The target was a cysteine proteinase inhibitor from Pentapetalae: MKLGGVHDLRGNQNSGEIESLARFAIQEHNNKENKVLEFKKIVKAREQVVAGTMYHLTLEAKEGDKTKNFEAKVWVKPWMNFKQLQEFKESSS

The starting antibody Fv, numbered sequentially along each chain, was: VH: EVQLVESGAEVKKPGSSVKVSCKASGGTFDNYAFSWVRQAPGQGLEWMGGIRPAYGTSNYAQKFQGRVTITADRSTSTVYMELSGLRSEDTAVYYCARDRDDPDSDALDLWGRGTLVTVSS VL: QSVLTQPPSASGTPGQRVTISCSGSSSNIGREYVYWYQQLPGTAPKLLIYRNSDRPSGVPDRFSGSKSGTSASLAISGLRSEDEADYYCATADRSLKAIVFGGGTKLTVL

Folding the sequences together gives this model.
Amino acid sequence: MKLGGVHDLRGNQNSGEIESLARFAIQEHNNKENKVLEFKKIVKAREQVVAGTMYHLTLEAKEGDKTKNFEAKVWVKPWMNFKQLQEFKESSS
Amino acid sequence: EVQLVESGAEVKKPGSSVKVSCKASGGTFDNYAFSWVRQAPGQGLEWMGGIRPAYGTSNYAQKFQGRVTITADRSTSTVYMELSGLRSEDTAVYYCARDRDDPDSDALDLWGRGTLVTVSS
Amino acid sequence: QSVLTQPPSASGTPGQRVTISCSGSSSNIGREYVYWYQQLPGTAPKLLIYRNSDRPSGVPDRFSGSKSGTSASLAISGLRSEDEADYYCATADRSLKAIVFGGGTKLTVL
Repeated sequence: MKLGGVHDLRGNQNSGEIESLARFAIQEHNNKENKVLEFKKIVKAREQVVAGTMYHLTLEAKEGDKTKNFEAKVWVKPWMNFKQLQEFKESSS
Repeated sequence: EVQLVESGAEVKKPGSSVKVSCKASGGTFDNYAFSWVRQAPGQGLEWMGGIRPAYGTSNYAQKFQGRVTITADRSTSTVYMELSGLRSEDTAVYYCARDRDDPDSDALDLWGRGTLVTVSS
Repeated sequence: QSVLTQPPSASGTPGQRVTISCSGSSSNIGREYVYWYQQLPGTAPKLLIYRNSDRPSGVPDRFSGSKSGTSASLAISGLRSEDEADYYCATADRSLKAIVFGGGTKLTVL
């Protein structure tokens, strides 16, 4: 196992930085897929060492009148000053 | 074959600017990020900054903020580094290097030969 | 000064195993991949180790890397005269938002 483990961000999952990544993920998904999801809250946040950091976010977002859970992966490299949505999908559970 | 071909050596006066080029060949330029790393004579490696040409985004080490500009020309697959306000301590070999800009591998896996910039007083 | 601390020199005789240390902090080695570069005299650096311990194609397995906490180590077993070079550790630093290099270690093969 060469990649870093996925670690729970627990008390930090509601930080302004993590919320910014969650909103970024939803905005990118909405733009790409022509959706209108509304961010509601972060259910869970974890981080993983990669080339930079991969954030694994479980999000609650509203689609119309329905509230749903989503899984998002956001890749961040601070030294290149960027972030990028790698994955966004509805949670089966 | 993928290569990074840097421009030739330069001799500059204090206070002037230098612009070094780095042409990438043999690969898809837009799939990579590029860094500039310098090495003063007898000294170690120092990262100056980098760029993602496909996105036009760049970042610089704090030491060089305000003096360095890194740009890319996607039509010629060339990255540039311009350093202004040159001083004698800027005498160094300037390397361009690339990485795959990928979560699984972000190593500087290909380097140019380096460009010697001499700032003579 | 270098953010990452390496011994300025190391030495060994052919066939020996030598190690080169690289000391950092929680803002770099503690949370980021460590890379090692070899620089032969008069040449550009060459990637030796990535992702803490992986070897690119063409790098023999007598070169190995490891990481523990905020420190990393490069080991060279079966030392050969052609291993005489400068060795640099490198990593991202989250606080500086930059790539940082160690000061380099000059390896002499006696």

The effect of each mutation was inferred from predictions, so all structures and outcomes here were computed rather than measured.

## Design 1

We began in CDR-H3 with heavy Ser105Tyr/Asp106Asn. The serine had grazed target Ala51, while the aspartate lay against Ala51 and Trp79. The predicted outcome was a loss of affinity. Heavy Tyr105 found no steady partner, and heavy Asn106 kept only Ala51. Removing an acid near target Lys77 may also have hurt, as heavy Arg52 now sat close to that like charge.

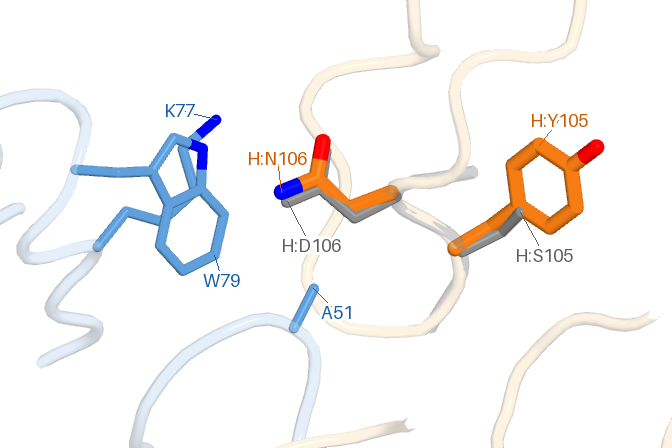
Heavy Ser105Tyr/Asp106Asn is shown near target Ala51, Lys77 and Trp79, with old side chains gray, new ones orange and target residues blue. Each close-up shows one of several predicted models, with close polar atoms joined by dashes; the text counts only contacts that most of the models share.

## Design 2

Next came heavy Gly50Leu/Asp104Gly, where the CDR-H2 glycine had brushed target Met80 and the CDR-H3 aspartate target Leu3. Owing to this pair, the modelled complex weakened. No reliable pose emerged, so crowding by the leucine was only a guess.

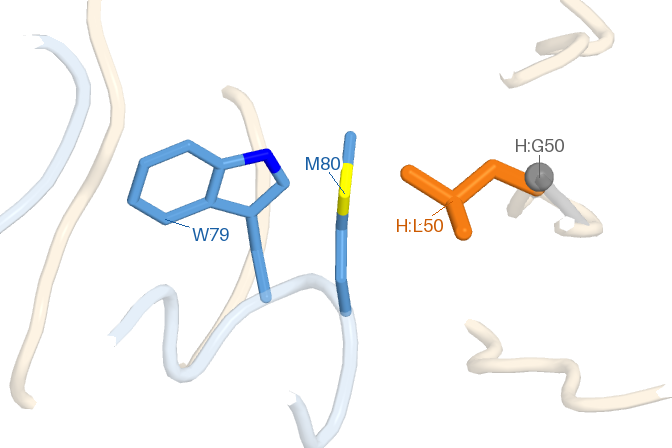
Heavy Gly50Leu is shown near target Trp79 and Met80.

## Design 3

Heavy Gly50Ile changed that same glycine alone, beside target Met80. Under this mutation, predicted binding was worse. The isoleucine reached target Trp79 and Met80, but heavy Trp47 lost Trp79, and heavy Asp99 lost its salt bridge to target Lys77. Added bulk probably displaced existing contacts.

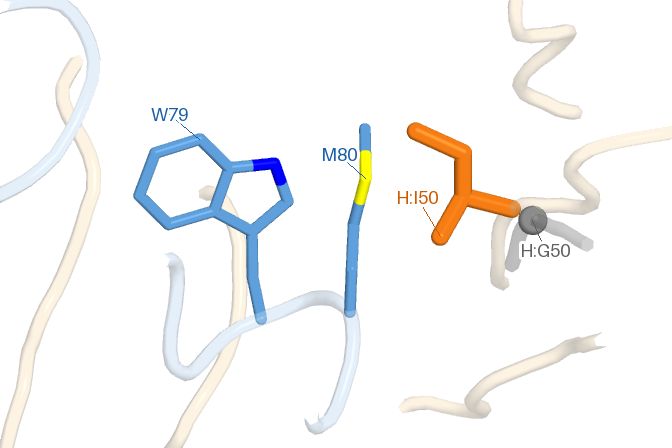
Heavy Gly50Ile is shown beside target Trp79 and Met80.

## Design 4

In heavy Ile51Val/Pro103Tyr, the isoleucine had only skimmed target Met80. The CDR-H3 proline had rested on target Val50, Met54 and Trp75, with a backbone hydrogen bond to Ala51. Following these mutations, the target was expected to be bound less well than by the current lead, still our starting design. The valine changed little, while the tyrosine kept the backbone bond but lost Met54, perhaps fitting this hydrophobic patch poorly.

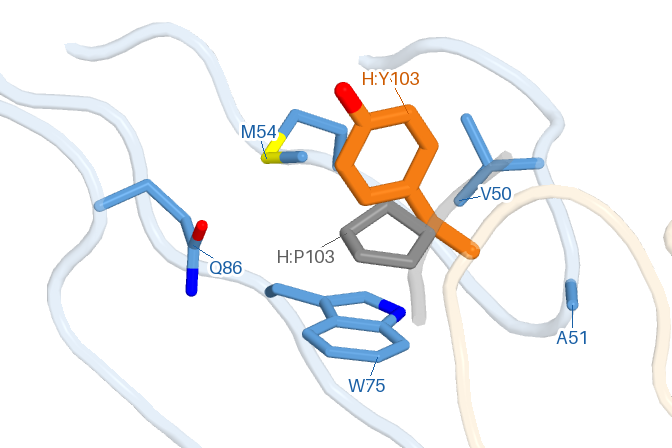
Heavy Pro103Tyr is shown with target Val50, Ala51, Met54 and Trp75.

## Design 5

Heavy Pro103Asn/light Ala98Gly replaced that proline again, along with a CDR-L3 alanine at the edge of target Trp79. Judged against the current lead, the predicted hold was far looser. The pose was uncertain. A polar amide may have suited the hydrophobic patch badly, or glycine may have slackened the light loop.

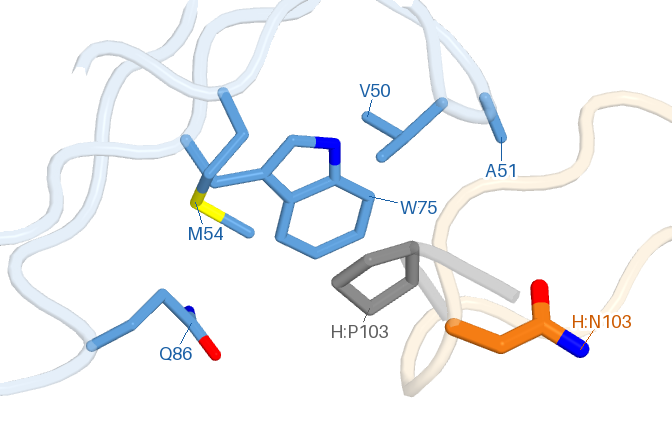
Heavy Pro103Asn, laid onto the earlier pose, is shown with target Val50, Met54 and Trp75.

## Design 6

Heavy Asp101Asn neutralized a CDR-H3 acid that had formed a salt bridge with target Lys77. By prediction, this likely left complex formation about the same, and the lead stood. The asparagine hydrogen-bonded to Lys77 and touched target Trp75, apparently making up for the charge.

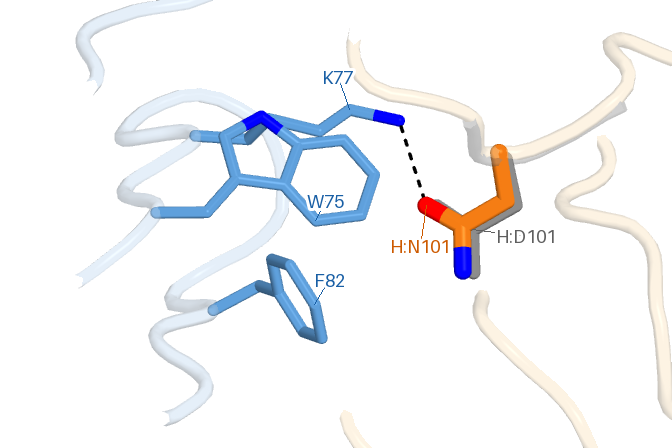
Heavy Asp101Asn is shown with target Trp75 and Lys77.

## Design 7

Light Arg31Tyr/Arg94His replaced arginines in CDR-L1 and CDR-L3, both salt-bridged to target Glu47, the second also hydrogen-bonded to Thr53. The prediction was essentially no change in affinity, so the lead stayed. The tyrosine reached target Arg10, Gly11 and Gln13, the histidine met Pro78, and light Glu32 gained Gly52 and Trp79. These contacts plausibly offset the lost bridges.

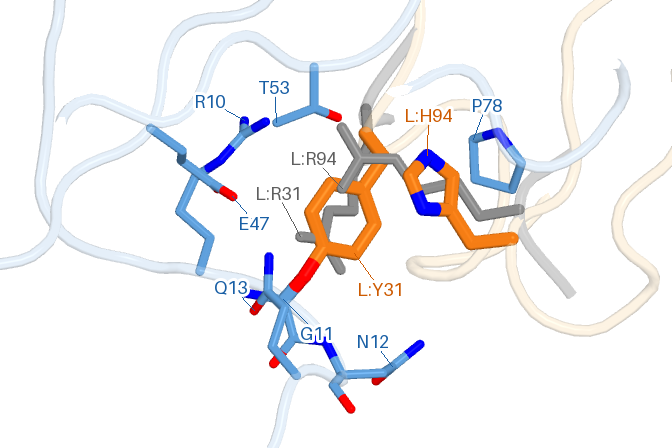
Light Arg31Tyr/Arg94His is shown with target Arg10, Gly11, Gln13, Glu47 and Pro78.

## Design 8

Heavy Asp106Ile changed only the acid lying against target Ala51 and Trp79. Owing to it, the complex was predicted to weaken. The model settled on no convincing pose, but asparagine had also fared poorly, suggesting that charge mattered here, near target Lys77.

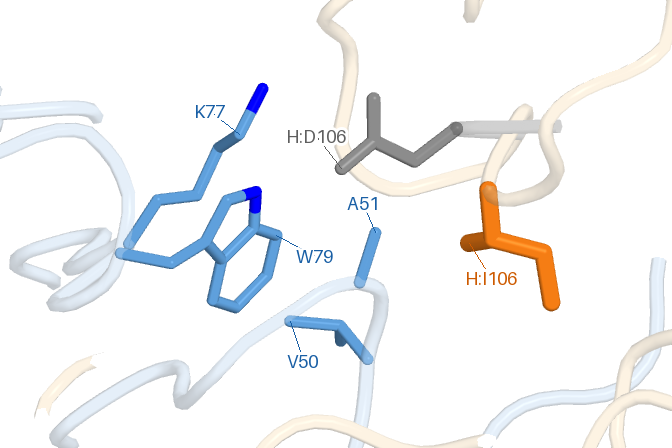
Heavy Asp106Ile is shown with target Ala51, Lys77 and Trp79.

## Design 9

In heavy Arg52Ile/Pro103Ile, the CDR-H2 arginine had leaned on target Met80 and Phe82, and the proline on Val50, Met54 and Trp75. Under this pair, predicted binding was better, and it became the current lead. Both isoleucines kept those partners. Heavy Tyr55 gained Phe82 and heavy Thr57 bonded to the Met80 backbone, although heavy Asp99 lost its salt bridge. Branched hydrocarbons probably suited these greasy surfaces, but neither mutation could be credited alone.

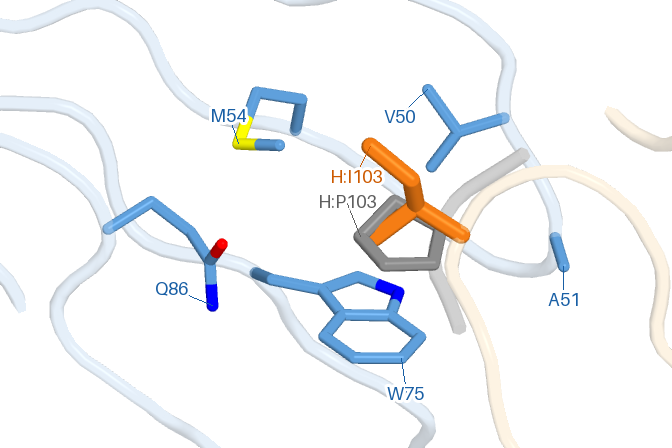
Heavy Pro103Ile is shown with target Val50, Ala51, Met54 and Trp75.

## Design 10

Heavy Asn59Phe replaced a CDR-H2 residue nestled against target Trp79, Met80 and Asn81, hydrogen-bonding to Asn81 and the Trp79 backbone. Following this mutation, the target was expected to be bound far less well. No dependable pose remained. Phenylalanine could not supply those bonds and was probably too large.

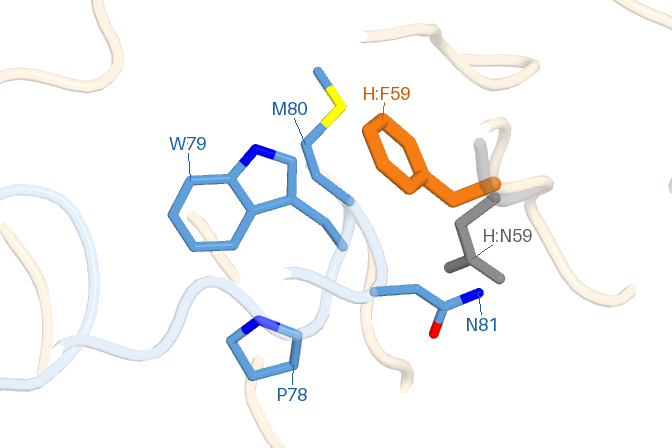
Heavy Asn59Phe, laid onto the earlier pose, is shown with target Trp79, Met80 and Asn81.

## Design 11

Heavy Asp101Asn returned on the new background, again replacing a salt bridge to target Lys77. Judged against the current lead, its predicted hold was firmer, and it was carried forward. The asparagine hydrogen-bonded to Lys77 as in Design 6. The contacts did not explain the different result, which suggested a dependence on the surrounding sequence.

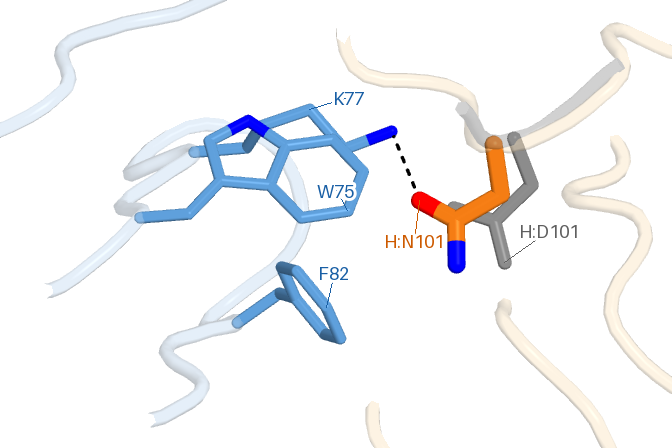
Heavy Asp101Asn is shown with target Trp75, Lys77 and Phe82.

## Design 12

Heavy Gly50Ser/Asn101Ser altered the glycine beside target Met80 and the asparagine bonded to Lys77. In the model, the pair likely disfavored complex formation. Heavy Ser101 kept the hydrogen bond, but heavy Trp47 lost target Trp79, as in Design 3. Even a small side chain at heavy position 50 may have been too much.

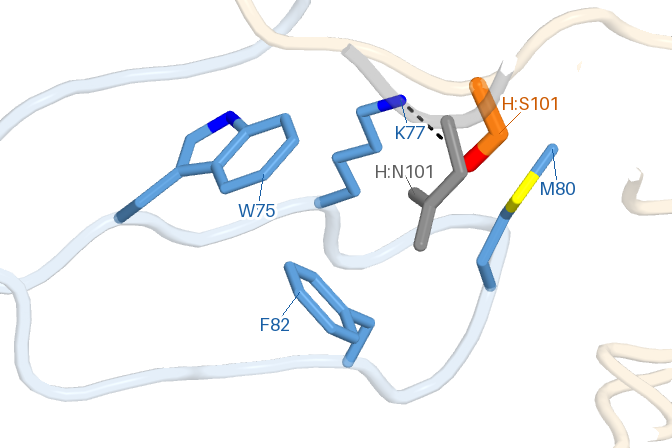
Heavy Asn101Ser is shown with target Trp75, Lys77 and Met80.

## Design 13

Heavy Asn101Pro/light Lys97Ile changed that Lys77 partner and a CDR-L3 lysine resting on target Pro78. The predicted outcome was a large loss of affinity. The isoleucine kept Pro78, whereas the proline lost the hydrogen bond and may have distorted CDR-H3, making it the likelier cause.

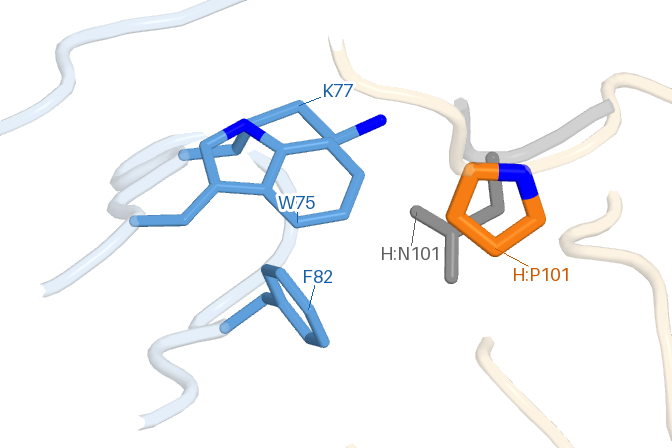
Heavy Asn101Pro is shown with target Trp75, Lys77 and Phe82.

## Design 14

In heavy Ile52Arg/Tyr55Lys, the isoleucine had covered target Met80 and Phe82, while the CDR-H2 tyrosine had touched Phe82 and hydrogen-bonded to Gln84. Owing to these mutations, the modelled complex weakened greatly. The arginine kept both partners, but the lysine had no lasting contact, and heavy Thr57 lost its bond to Met80. Two positive charges probably suited this largely nonpolar surface poorly.

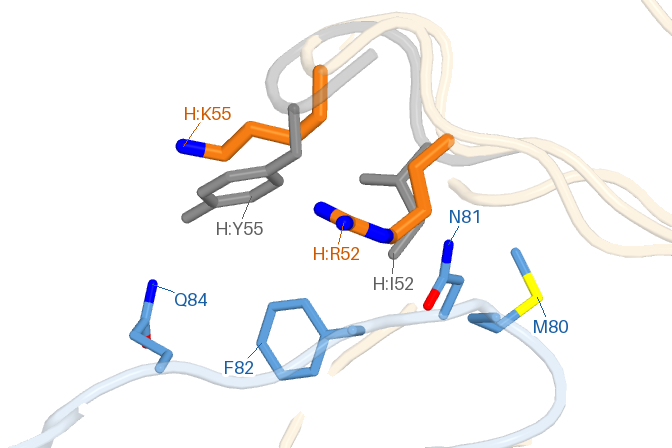
Heavy Ile52Arg/Tyr55Lys is shown with target Met80, Phe82 and Gln84.

## Design 15

Heavy Asn101Trp/Asp102Met replaced the asparagine bonded to target Lys77 and an aspartate grazing Ala51 and Trp75. Under this pair, predicted binding was far worse. The tryptophan reached target Phe82 and bonded to Lys77 through its own backbone, while the methionine only brushed Trp75. Heavy Thr57 again lost its bond, so the bulk may have shifted the loops.

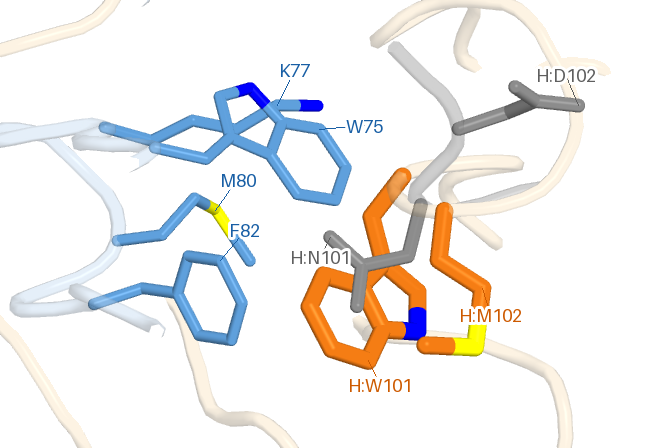
Heavy Asn101Trp/Asp102Met is shown with target Trp75, Lys77 and Phe82.

## Design 16

In heavy Ile103Val/Asp104Asn, the isoleucine had contacted target Met54 and Trp75, and the aspartate had skimmed Leu3 and Ala51. Following these mutations, the target was expected to be bound about as well as by the current lead, which stayed. The valine lost Met54 but kept Trp75 and the backbone bond to Ala51, apparently enough. The asparagine remained peripheral.

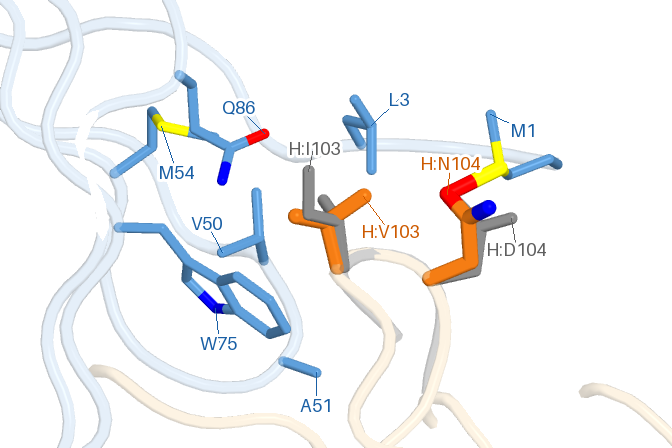
Heavy Ile103Val/Asp104Asn is shown with target Leu3, Ala51, Met54 and Trp75.

## Design 17

Heavy Ser105Gly/light Ala98Pro changed residues in faint contact with target Ala51 and Trp79, respectively. Judged against the current lead, the predicted hold was looser. The glycine lost its contact and the proline stayed marginal, while neighbors gained hydrogen bonds to the target backbone. Those changes offered little explanation, though both substitutions could have altered loop shape.

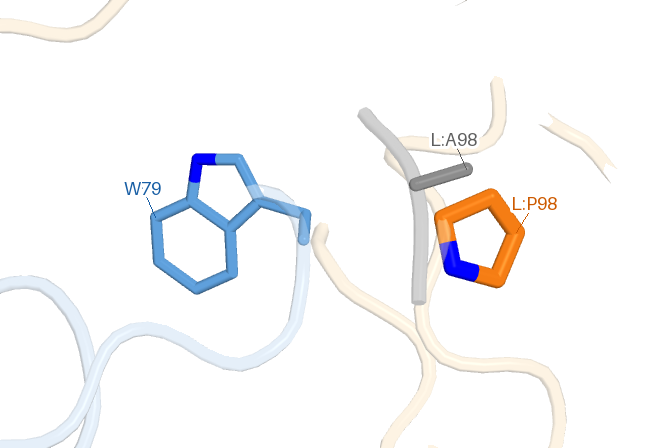
Light Ala98Pro is shown beside target Trp79.

## Design 18

In light Glu32Gln/Lys97Val, the CDR-L1 glutamate had lain against target Trp79 and the lysine against Pro78. By prediction, the pair likely favored complex formation, and it became the current lead. The glutamine kept Trp79 and added target Gly52, while the valine kept Pro78. Uncharged side chains may have been easier to bury against these rings, though neither mutation was tested alone.

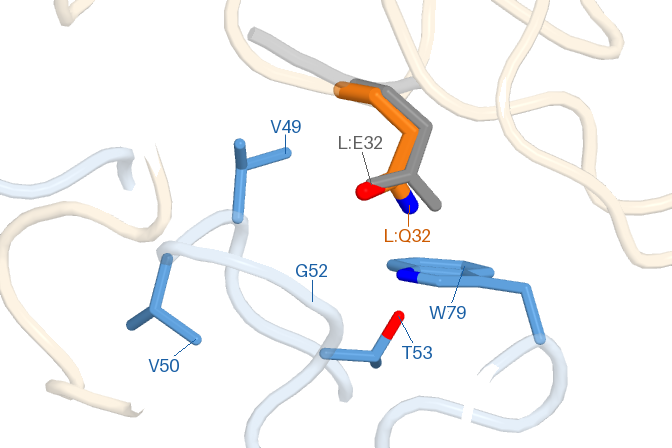
Light Glu32Gln is shown with target Gly52 and Trp79.

## What the predictions favored

The best design overall carried heavy Arg52Ile/Asp101Asn/Pro103Ile and light Glu32Gln/Lys97Val. It was predicted to bind far better than the start, with moderate confidence in its interface.

Its sequence was: VH: EVQLVESGAEVKKPGSSVKVSCKASGGTFDNYAFSWVRQAPGQGLEWMGGIIPAYGTSNYAQKFQGRVTITADRSTSTVYMELSGLRSEDTAVYYCARDRNDIDSDALDLWGRGTLVTVSS VL: QSVLTQPPSASGTPGQRVTISCSGSSSNIGRQYVYWYQQLPGTAPKLLIYRNSDRPSGVPDRFSGSKSGTSASLAISGLRSEDEADYYCATADRSLVAIVFGGGTKLTVL

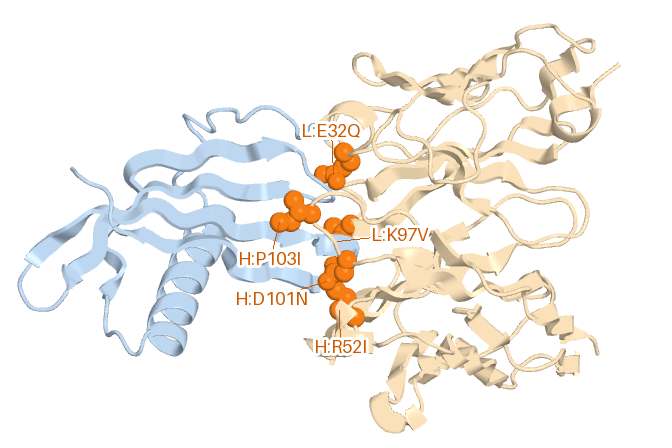
The final complex is shown with the target pale blue, the binder pale orange and the mutated side chains as orange spheres.

The predictions favored a binder that enclosed target Pro78, Trp79 and Met80, using heavy Trp47, a hydrogen-bonding heavy Asn59, light Ala92 and Ile99, and uncharged side chains at light positions 32 and 97. Branched hydrophobic residues suited heavy position 52, against target Met80 and Phe82, and heavy position 103, against Val50, Met54 and Trp75. Heavy Tyr55 offered a ring to target Phe82 and a hydrogen bond to Gln84.

Target Lys77 was best served by acids at heavy positions 99 and 106 and asparagine at 101. Light Arg31 and Arg94 paired with target Glu47 but appeared replaceable.

The predictions argued against any side chain at heavy position 50, an aromatic at 59, and losing the acid at 106. Judging from paired mutations only, they also discouraged positive charges at heavy 52 and 55, proline or tryptophan at heavy 101, tyrosine or asparagine at heavy 103, and replacing heavy Ser105 or light Ala98.